# Engineering an antibody Fv against NFATC1

Target, bovine nuclear factor of activated T-cells, cytoplasmic 1 (NFATC1): PSLPALDWQLPSHSGPYELRIEVQPKSHHRAHYETEGSRGAVKASAGGHPSVQLHGYVESEPLTLQLFIGTADDRLLRPHAFYQVHRITGKTVSTASHEAVVCSTKVLEIPLLPENNMRATIDCAGILKLRNSDIELRKGETDIGRKNTRVRLVFRVHIPQPNGRTLSLQVASNPIECSQRSA

Starting Fv: VH: QVQLQESGPGLVKPSETLSLTCTVSGGSISSYYVHWVRQAPGKGLEWLGVIYWSGDTDYNTPFTSRLTISVDTSKNQFSLKLSSVTAADTAVYYCARGGYRSDWSGYFDYWGQGTLVTVSS VL: EIVLTQSPDFQSVTPKEKVTITCRASQSIGSNIHWYQQKPDQSPKLLIKYASRSFSGIPSRFSGSGSGTDFTLTINSLEAEDAATYYCHQSYSLPYTFGQGTKLEIK

In silico complex, binder last:
Amino acid sequence: PSLPALDWQLPSHSGPYELRIEVQPKSHHRAHYETEGSRGAVKASAGGHPSVQLHGYVESEPLTLQLFIGTADDRLLRPHAFYQVHRITGKTVSTASHEAVVCSTKVLEIPLLPENNMRATIDCAGILKLRNSDIELRKGETDIGRKNTRVRLVFRVHIPQPNGRTLSLQVASNPIECSQRSA
Amino acid sequence: QVQLQESGPGLVKPSETLSLTCTVSGGSISSYYVHWVRQAPGKGLEWLGVIYWSGDTDYNTPFTSRLTISVDTSKNQFSLKLSSVTAADTAVYYCARGGYRSDWSGYFDYWGQGTLVTVSS
Amino acid sequence: EIVLTQSPDFQSVTPKEKVTITCRASQSIGSNIHWYQQKPDQSPKLLIKYASRSFSGIPSRFSGSGSGTDFTLTINSLEAEDAATYYCHQSYSLPYTFGQGTKLEIK
């Protein structure tokens, strides 16, 4: 069975389950190009990092939280054409993660563990600005990358059901301004 | 039944690179994490790092500049390289199987037998 | 990083007695603790995962309990073959860490 495409609109709540962002990211995070040093992980306003929790899940099996960078200003939520998530490692990161690619979009995979009450701290996610030469523009897009600098963190979880089907939930963060300079 | 076996030189000179291989038999490694753990003579266990099925790695802080963990799925093998070794790196080195992609298990259910590496002139 | 402190470091015990080994974490880790047994010249062997869940094939005399910061491994009628060093291990956050070990001897 295939999982929903990243541009499908998915609910944050279905049946007993709700995927929630318990701690929102700051409204600003300066992204970096590949040729620059990392700007570190996305942070929360009061210090610390964003956190996400799946409510209503009472099973003992761990799940995987997916994270990708989505649009903030488009009519529909979809993967951002100009920014991608990038994995942060090193001594300031305590959360396990690994990268995957889904249809040209980088996705971080992060554990949601029953032993942690299905809650994850997002200290492993940075934002990478793609070079204009590396961007495949969608139909109708032109040189809008300089103006399209707002993103959202988009989280997904896929919950196996007893009947063999999969229930998929999605939640998007408050917008994050990623311009090179303070707006 | 899944088995892990460490192999490599038992003696390494100071400042050189320690290089070990962990060979998995009795099953595929394509969806499992593998951890490396070491134990200095008479001492406790020290986690070195992990490699995920994606090829991504995480290393314990003291080793981030010296340690490389890699995987060769065609050979069912994991590798560890630790550069610039000193006598403090003398230890028994273990590879250990963790969870798999959807499991995220934090415990190590299968361990290799361990291989002693001595760092000496 | 999370420090795990085991107690005691060493214990000499009589067969058939109840033995308790503790592991204290430097911060709350939920139930993300695992227990291993290591006999001389052998690899560690998983006993208990996630604080209280027995691994497959482990004798029922081994049990684990605790959550948060304080964890216990209990051997409810020690057998001579249980002479070994016992380690707790946390998987709550990177880097993973082990306790310093508790050595049990039969006397």
């Amino acid at each position: 069975p295939s999982l929903p495409a990243l541009d499908w609109q998915l609910p944050s709540h279905s049946g007993p389950y709700e995927l929630r962002i318990e701690v929102q990211p700051k409204s600003h995070h300066r992204a970096h190009y590949e040729t620059e040093g990392s700007r570190g992980a996305v942070k929360a306003s009061a210090g610390g990092h964003p956190s996400v929790q799946l409510h209503g899940y009472v099973e003992s099996e761990p799940l995987t939280l997916q994270l990708f960078i989505g649009t903030a200003d488009d009519r529909l939520l979809r993967p951002h054409a100009f920014y991608q998530v990038h994995r942060i490692t090193g001594k300031t990161v305590s959360t396990a993660s690994h990268e995957a690619v889904v249809c040209s979009t980088k996705v971080l995979e992060i554990p949601l563990l029953p032993e942690n009450n299905m809650r994850a701290t997002i200290d492993c996610a940075g934002i990478l600005k793609l070079r204009n030469s590396d961007i495949e523009l969608r139909k109708g897009e032109t040189d809008i990358g300089r103006k399209n600098t707002r993103v959202r963190l988009v989280f997904r979880v896929h919950i196996p059901q007893p009947n063999g089907r999969t229930l998929s939930l999605q939640v998007a963060s408050n917008p994050i301004e990623c311009s090179q300079r303070s707006a | 039944q899944v088995q892990l076996q460490e192999s490599g030189p038992g003696l390494v000179k100071p400042s050189e690179t320690l290089s070990l291989t962990c060979t998995v038999s009795g099953g595929s490694i394509s969806s499992y994490y593998v951890h490396w753990v070491r134990q200095a003579p008479g001492k406790g266990l020290e986690w070195l790092g992990v490699i995920y099925w994606s090829g991504d790695t995480d290393y314990n802080t003291p080793f981030t500049s010296r340690l490389t963990i890699s995987v060769d799925t065609s050979k069912n093998q994991f590798s560890l390289k630790l550069s610039s070794v000193t006598a403090a790196d003398t230890a028994v080195y273990y590879c250990a199987r963790g969870g798999y992609r959807s499991d995220w298990s934090g415990y190590f259910d299968y361990w290799g037998q361990g291989t002693l590496v001595t760092v000496s002139s | 990083e999370i420090v795990l402190t085991q107690s005691p470091d060493f214990q000499s015990v009589t067969p058939k007695e109840k033995v308790t080994i503790t592991c204290r974490a430097s911060q709350s880790i939920g139930s993300n603790i695992h227990w291993y047994q290591q006999k001389p010249d052998q690899s560690p062997k998983l006993l208990i995962k996630y604080a209280s869940r027995s691994f497959s094939g482990i004798p029922s005399r081994f049990s684990g309990s605790g959550s948060g910061t304080d964890f216990t491994l209990t051997i409810n009628s020690l057998e001579a073959e249980d002479a070994a060093t016992y380690y707790c291990h946390q998987s709550y956050s990177l880097p993973y860490t082990f306790g310093q070990g508790t050595k049990l001897e039969i006397k």

Antibody residues carry the prefix H: or L:, while target residues have none. Numbering is sequential along each chain.

The site spans strands, including T64, R87, H98 and E109 to P111, and loops, including V93 to S97 and L113 to N116. In the starting Fv, the first lead, CDR-H2 meets R87 and H98, while H:W104 of CDR-H3 lies against H98, E109, I110 and P111. The light chain contacts S94, E115 and N116. All structures and binding outcomes here are computed rather than measured.

## H:D58Y, L:Y92T and L:L94H

H:D58 in CDR-H2 forms a salt bridge with R87. In CDR-L3, L:Y92 rests against N116, and L:L94 shares a backbone hydrogen bond with S94. The mutant is predicted to be a severely compromised binder. It has no reliable pose, so loss of the charge pair is only one possible cause.

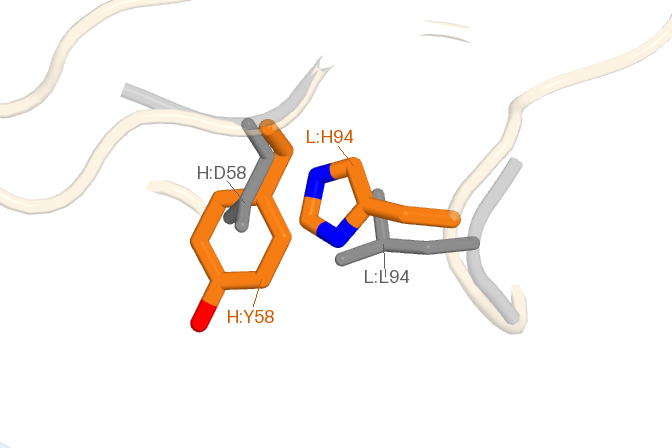
L:L94H and H:D58Y, overlaid on the new pose with old side chains gray and new ones orange; target residues, blue in close-ups, are out of range. Throughout, dashed lines are the polar contacts of just the one model drawn; the text follows the consensus of the predictions, so the two can differ.

## H:Y52M, L:S31H and L:S93L

H:Y52 (CDR-H2) lies against H98, L:S31 (CDR-L1) grazes E115, and L:S93 (CDR-L3) contacts S94. Following these replacements, the Fv is expected to bind far more weakly. Its placement is uncertain, although flexible methionine may substitute poorly for a flat ring beside H98.

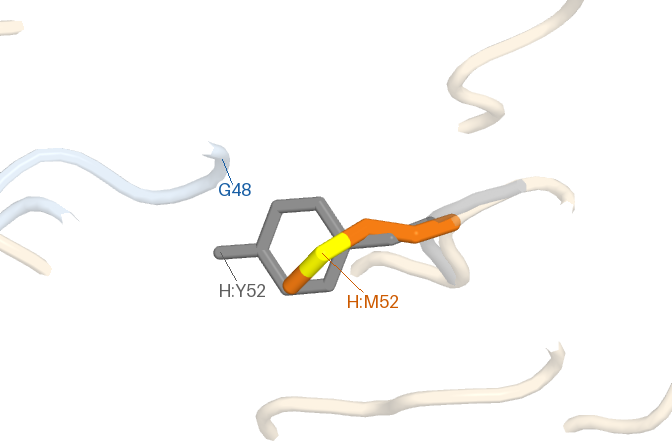
H:Y52M, overlaid on the new pose, with target G48.

## H:W53Y, H:S102Y, H:S105R, L:S91Y and L:Y96W

H:W53 (CDR-H2) contacts H98, and H:S102 (CDR-H3) brushes P62 and T64. H:S105 (CDR-H3), L:S91 and L:Y96 (both CDR-L3) make no lasting contact. Taken together, these replacements appear to favor binding in the model, and the mutant becomes the current lead.

H:Y53 stays against H98 and hydrogen-bonds to E109, L:W96 covers A96, and L:Y91 just reaches L113. Unchanged H:Y33 gains a hydrogen bond to H98. Broader coverage probably helps, but no single replacement can be credited.

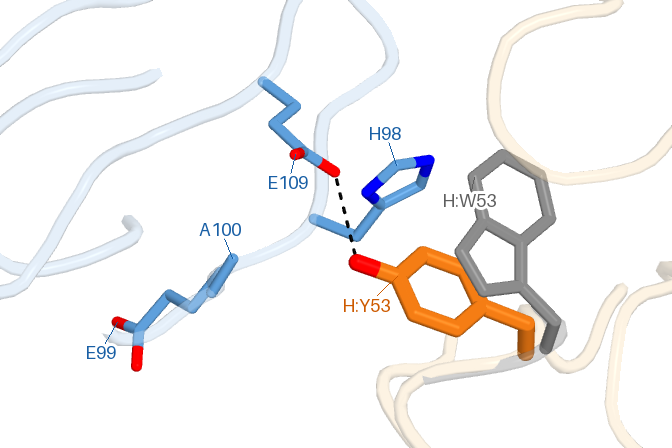
H:W53Y with target H98, E99, A100 and E109.

## H:Y107A, H:Y110I and L:R53K

Neither CDR-H3 tyrosine steadily contacts the target, and L:R53 (CDR-L2) only skims S60 and E115. Carrying these replacements, the Fv forms a far weaker predicted interaction than the current lead. No dependable pose emerges; the tyrosines may support the loop that presents H:W104.

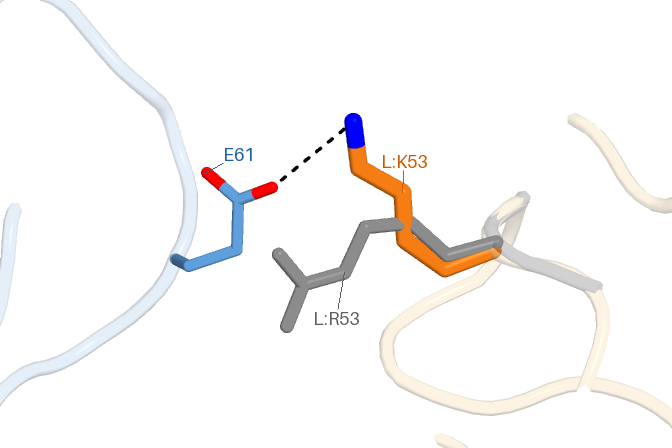
L:R53K, overlaid on the new pose, with target E61.

## H:Y102S, H:G106A, L:Y50K and L:R53K

In CDR-H3, H:Y102 grazes T64 and E109, while H:G106 has no steady partner. In CDR-L2, L:Y50 lies against E115, which L:R53 skims. With these replacements, the complex is predicted to form slightly more readily, making this the current lead.

L:K50 keeps the E115 contact, while L:K53 disengages. H:W104 gains A96 and H:R105 hydrogen-bonds to the S60 backbone, although H:R101 loses a salt bridge with E109. A small adjustment of CDR-H3 may underlie the gain.

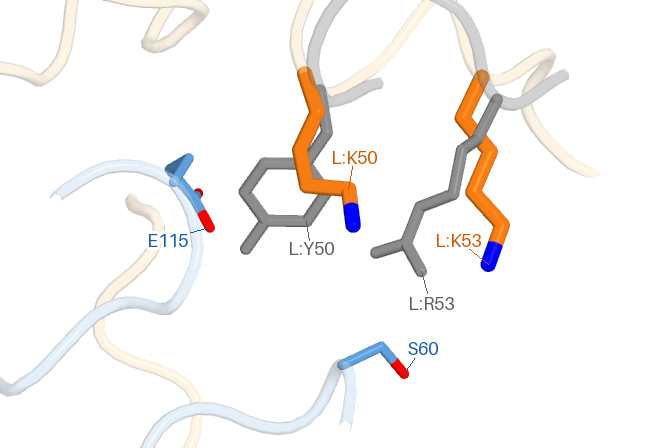
L:Y50K and L:R53K with target S60 and E115.

## H:Y52L, H:D58Y, H:W104S and L:S93H

H:Y52 contacts H98, H:D58 pairs with R87, and L:S93 touches S94. H:W104 hydrogen-bonds to T64 and covers A96 to H98 and E109 to P111. In the model, this mutant behaves as a much poorer binder, without a settled pose. Serine cannot fill the space of an indole ring, a likely cost, though the other replacements may contribute.

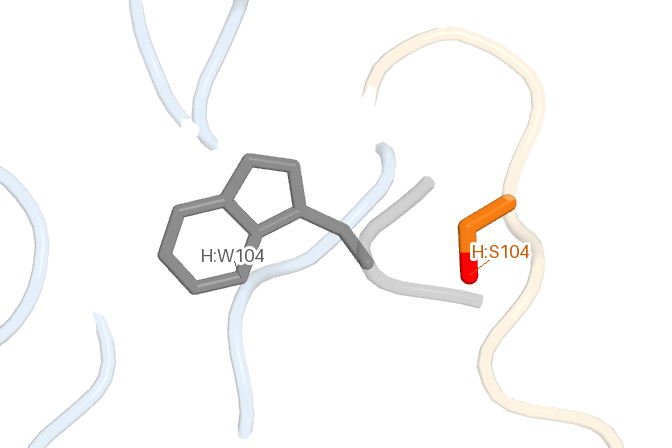
H:W104S, overlaid on the new pose, with no target residue in range.

## H:G98A and L:K50A

H:G98, at the start of CDR-H3, makes no steady contact, while L:K50 rests against E115. Following these replacements, predicted binding is weaker. L:A50 scarcely reaches E115, although H:R101 regains its salt bridge with E109. Either the shortened side chain or a loop less suited to alanine than glycine could be responsible.

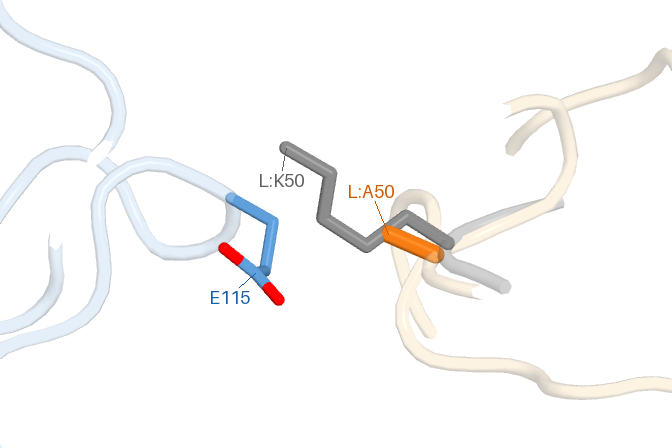
L:K50A with target E115.

## H:V34W and L:K50A

The lysine beside E115 is again replaced, now together with H:V34, a CDR-H1 residue without steady target contact. Taken as a pair, the replacements probably disfavor predicted binding. H:W34 gains no partner, and L:A50 only brushes E115, which may account for the apparent decline.

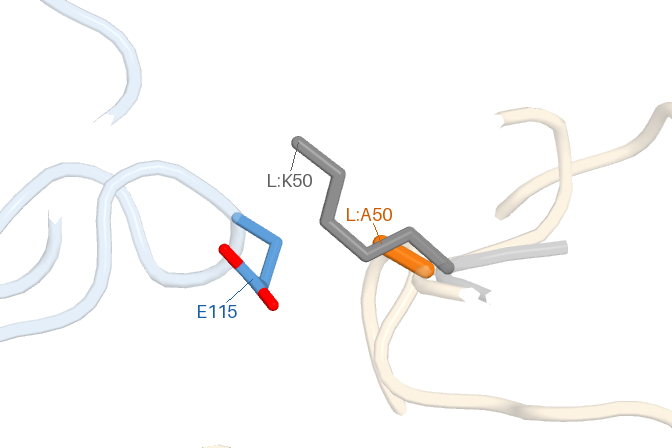
L:K50A beside target E115.

## H:V34W, H:V50I, L:G30Y and L:K50A

The same pair is joined by replacements at H:V50 (CDR-H2) and L:G30 (CDR-L1), neither of which steadily touches the target. Carrying all four, the Fv forms a stronger predicted interaction and becomes the current lead.

L:Y30 lightly touches E115 and N116, H:I50 has no partner, and L:W96 loses A96. Comparison with the previous mutant points to H:V50I, L:G30Y or both. The contacts explain little; better packing within the Fv is one possibility.

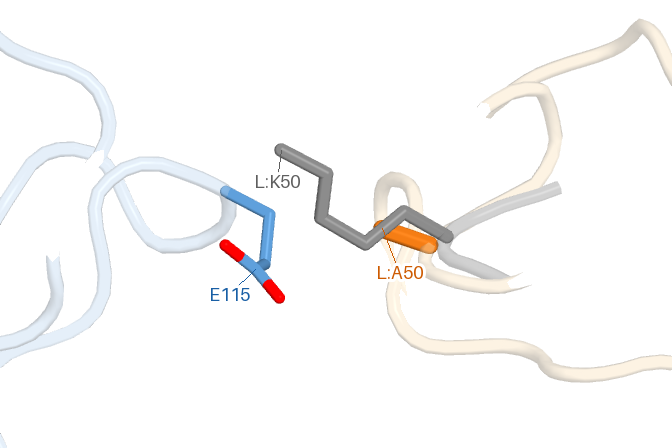
L:K50A shown with target E115.

## H:Y52H, H:Y53L, L:Y91H and L:L94F

H:Y52 and H:Y53 lie against H98, the latter also bonding to E109. L:Y91 now covers L113 and hydrogen-bonds to E115, and L:L94 meets S94 and A96. If the Fv undergoes these replacements, its complex is expected to form far less readily. The pose is unreliable, perhaps because contacts from both chains are disturbed at once.

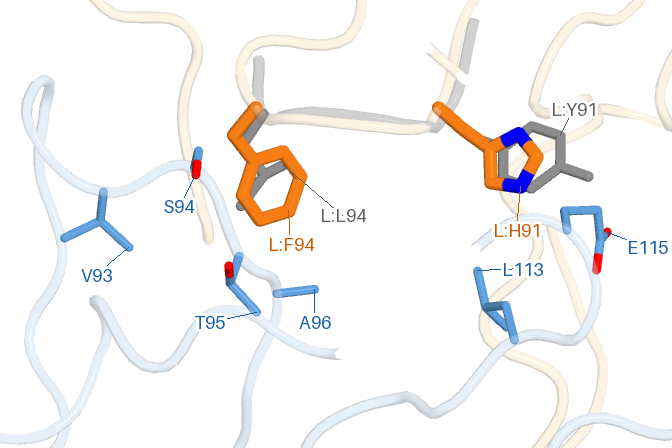
L:L94F and L:Y91H with target V93 to A96, L113 and E115.

## H:Y33W and H:R101K

H:Y33 (CDR-H1) now only grazes H98, and H:R101 (CDR-H3) has no lasting partner. The mutant is predicted to be equivalent to the current lead, which is retained. H:W33 brushes H98 and H:K101 brushes T64, contacts probably too slight to matter.

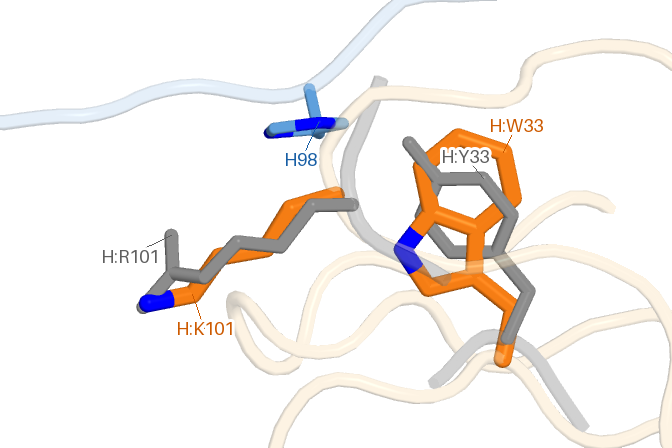
H:Y33W and H:R101K with target H98.

## L:S93N

L:S93 lightly touches S94. Taken on its own, L:S93N appears neutral for predicted binding and is not kept. Asparagine sits more closely against S94, and H:S54 gains a hydrogen bond to H98, while framework residue H:T61 loses K91. These small shifts may cancel.

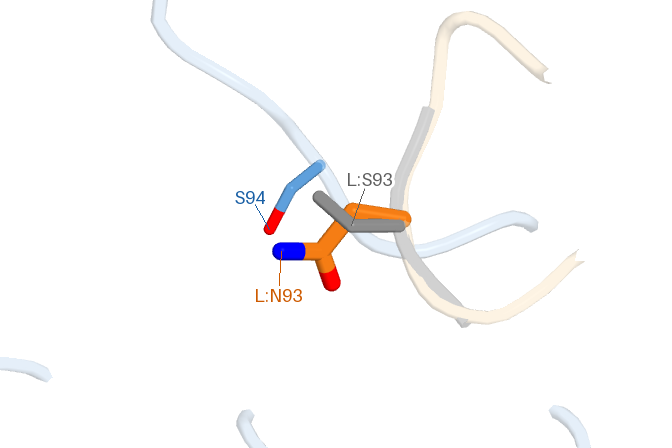
L:S93N with target S94.

## H:Y33F, H:R101K, H:A106M and L:A50R

H:Y33 grazes H98 and L:A50 grazes E115, while the CDR-H3 residues lack steady partners. Carrying these replacements, the Fv has a slightly stronger modelled interaction and becomes the current lead.

L:R50 lies against E115, H:S54 hydrogen-bonds to H98, and L:W96 regains A96, although H:D56 approaches the like-charged E99. Arginine plausibly suits its acidic neighbor, but its contribution is not isolated.

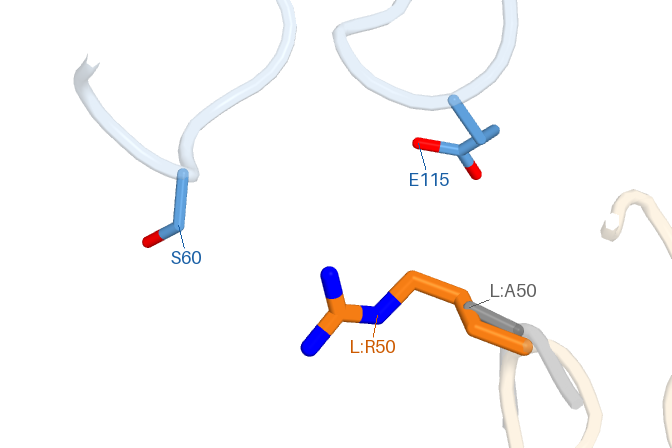
L:A50R with target S60 and E115.

## H:Y53D, H:S54N and L:Y30R

In CDR-H2, H:Y53 hydrogen-bonds to E109 and H:S54 to H98, while L:Y30 skims E115 and N116. With these replacements, the complex is predicted to form about as readily, so the current lead stands. H:D53 loses the E109 bond, but H:N54 and L:R30 bond to the backbones of E99 and E115 respectively, possibly compensating.

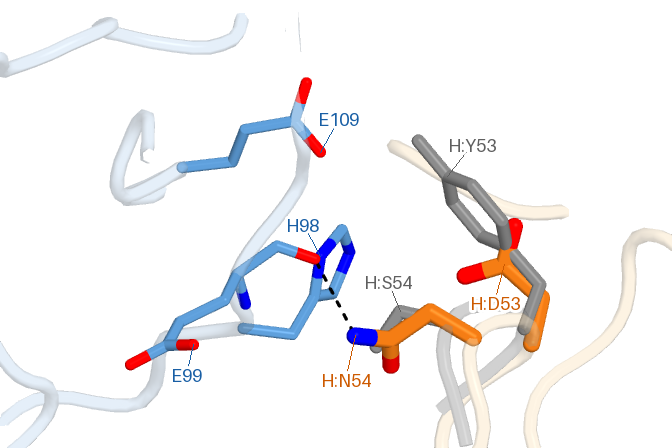
H:S54N and H:Y53D with target H98, E99 and E109.

## H:Y53F, H:K101R and L:R50A

H:Y53 contacts H98 and E109, L:R50 meets E115, and H:K101 has no steady partner. The mutant behaves in the model much like the current lead and is set aside. H:F53 keeps the H98 contact without bonding to E109, and L:A50 hardly reaches E115. Both the hydroxyl and the light-chain arginine thus seem dispensable.

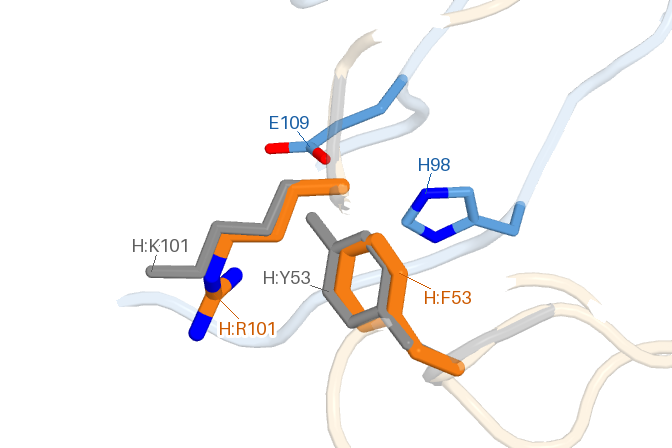
H:Y53F and H:K101R with target H98 and E109.

## H:K101R, H:S102K and L:R50S

H:K101 is unengaged, H:S102 brushes P62 and T64, and L:R50 contacts E115. Following these replacements, the Fv is expected to bind about as strongly as before, leaving the current lead in place. H:K102 makes the same faint contacts, L:S50 only grazes E115, and H:Y53 gains a hydrogen bond to H98. These positions appear tolerant.

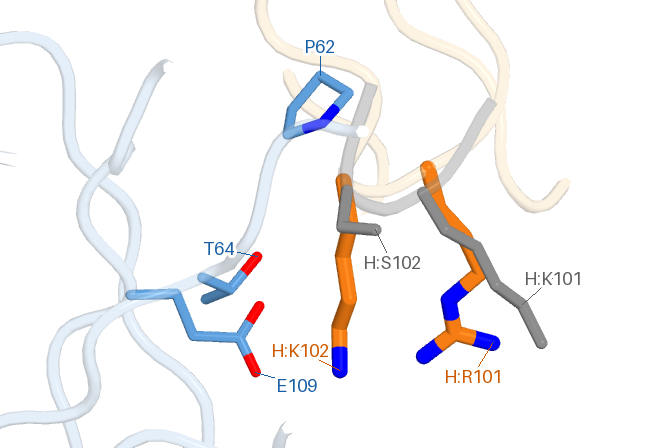
H:S102K and H:K101R with target P62, T64 and E109.

## The final design and what the site favors

The best design is the lead completed by H:Y33F, H:R101K, H:A106M and L:A50R: VH: QVQLQESGPGLVKPSETLSLTCTVSGGSISSYFWHWVRQAPGKGLEWLGIIYYSGDTDYNTPFTSRLTISVDTSKNQFSLKLSSVTAADTAVYYCARGGYKSDWRMYFDYWGQGTLVTVSS VL: EIVLTQSPDFQSVTPKEKVTITCRASQSIYSNIHWYQQKPDQSPKLLIKRASKSFSGIPSRFSGSGSGTDFTLTINSLEAEDAATYYCHQYYSLPWTFGQGTKLEIK

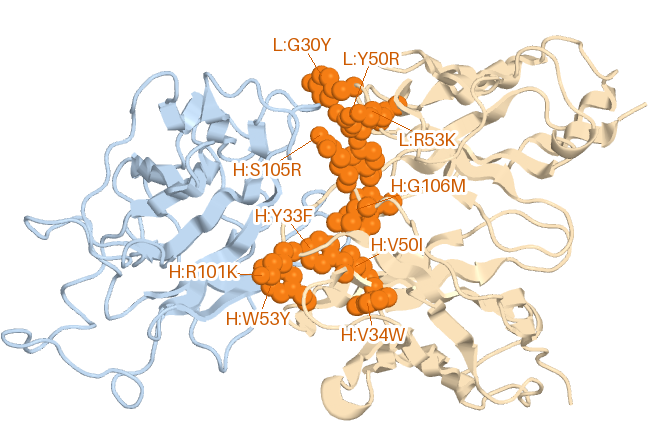
The final complex, with the target pale blue, the Fv pale orange and side chains that differ from the start as orange spheres.

This Fv has a confidently modelled interface and is predicted to bind far better than the starting one.

On the strands, the predictions favor tryptophan at H:104 between H98 and P111, tyrosine at H:52 against H98, and aspartate at H:58 facing R87. On the loops, they favor L:L94 bonded through its backbone to S94, aromatic L:Y91 and L:W96 against L113 and A96, and polar L:N32 beside N116. E115 is met by a hydrogen bond from L:Y91 and a salt bridge from H:R105. These preferences are inferred from contacts and grouped replacements.

There is more latitude at H:33, H:53, H:101, H:102 and L:50, where no particular side chain seems required. The predictions argue against shrinking H:W104, removing the charge of H:D58 or replacing H:Y52. They also favor keeping H:Y107 and H:Y110, which may support the interface without steadily touching the target.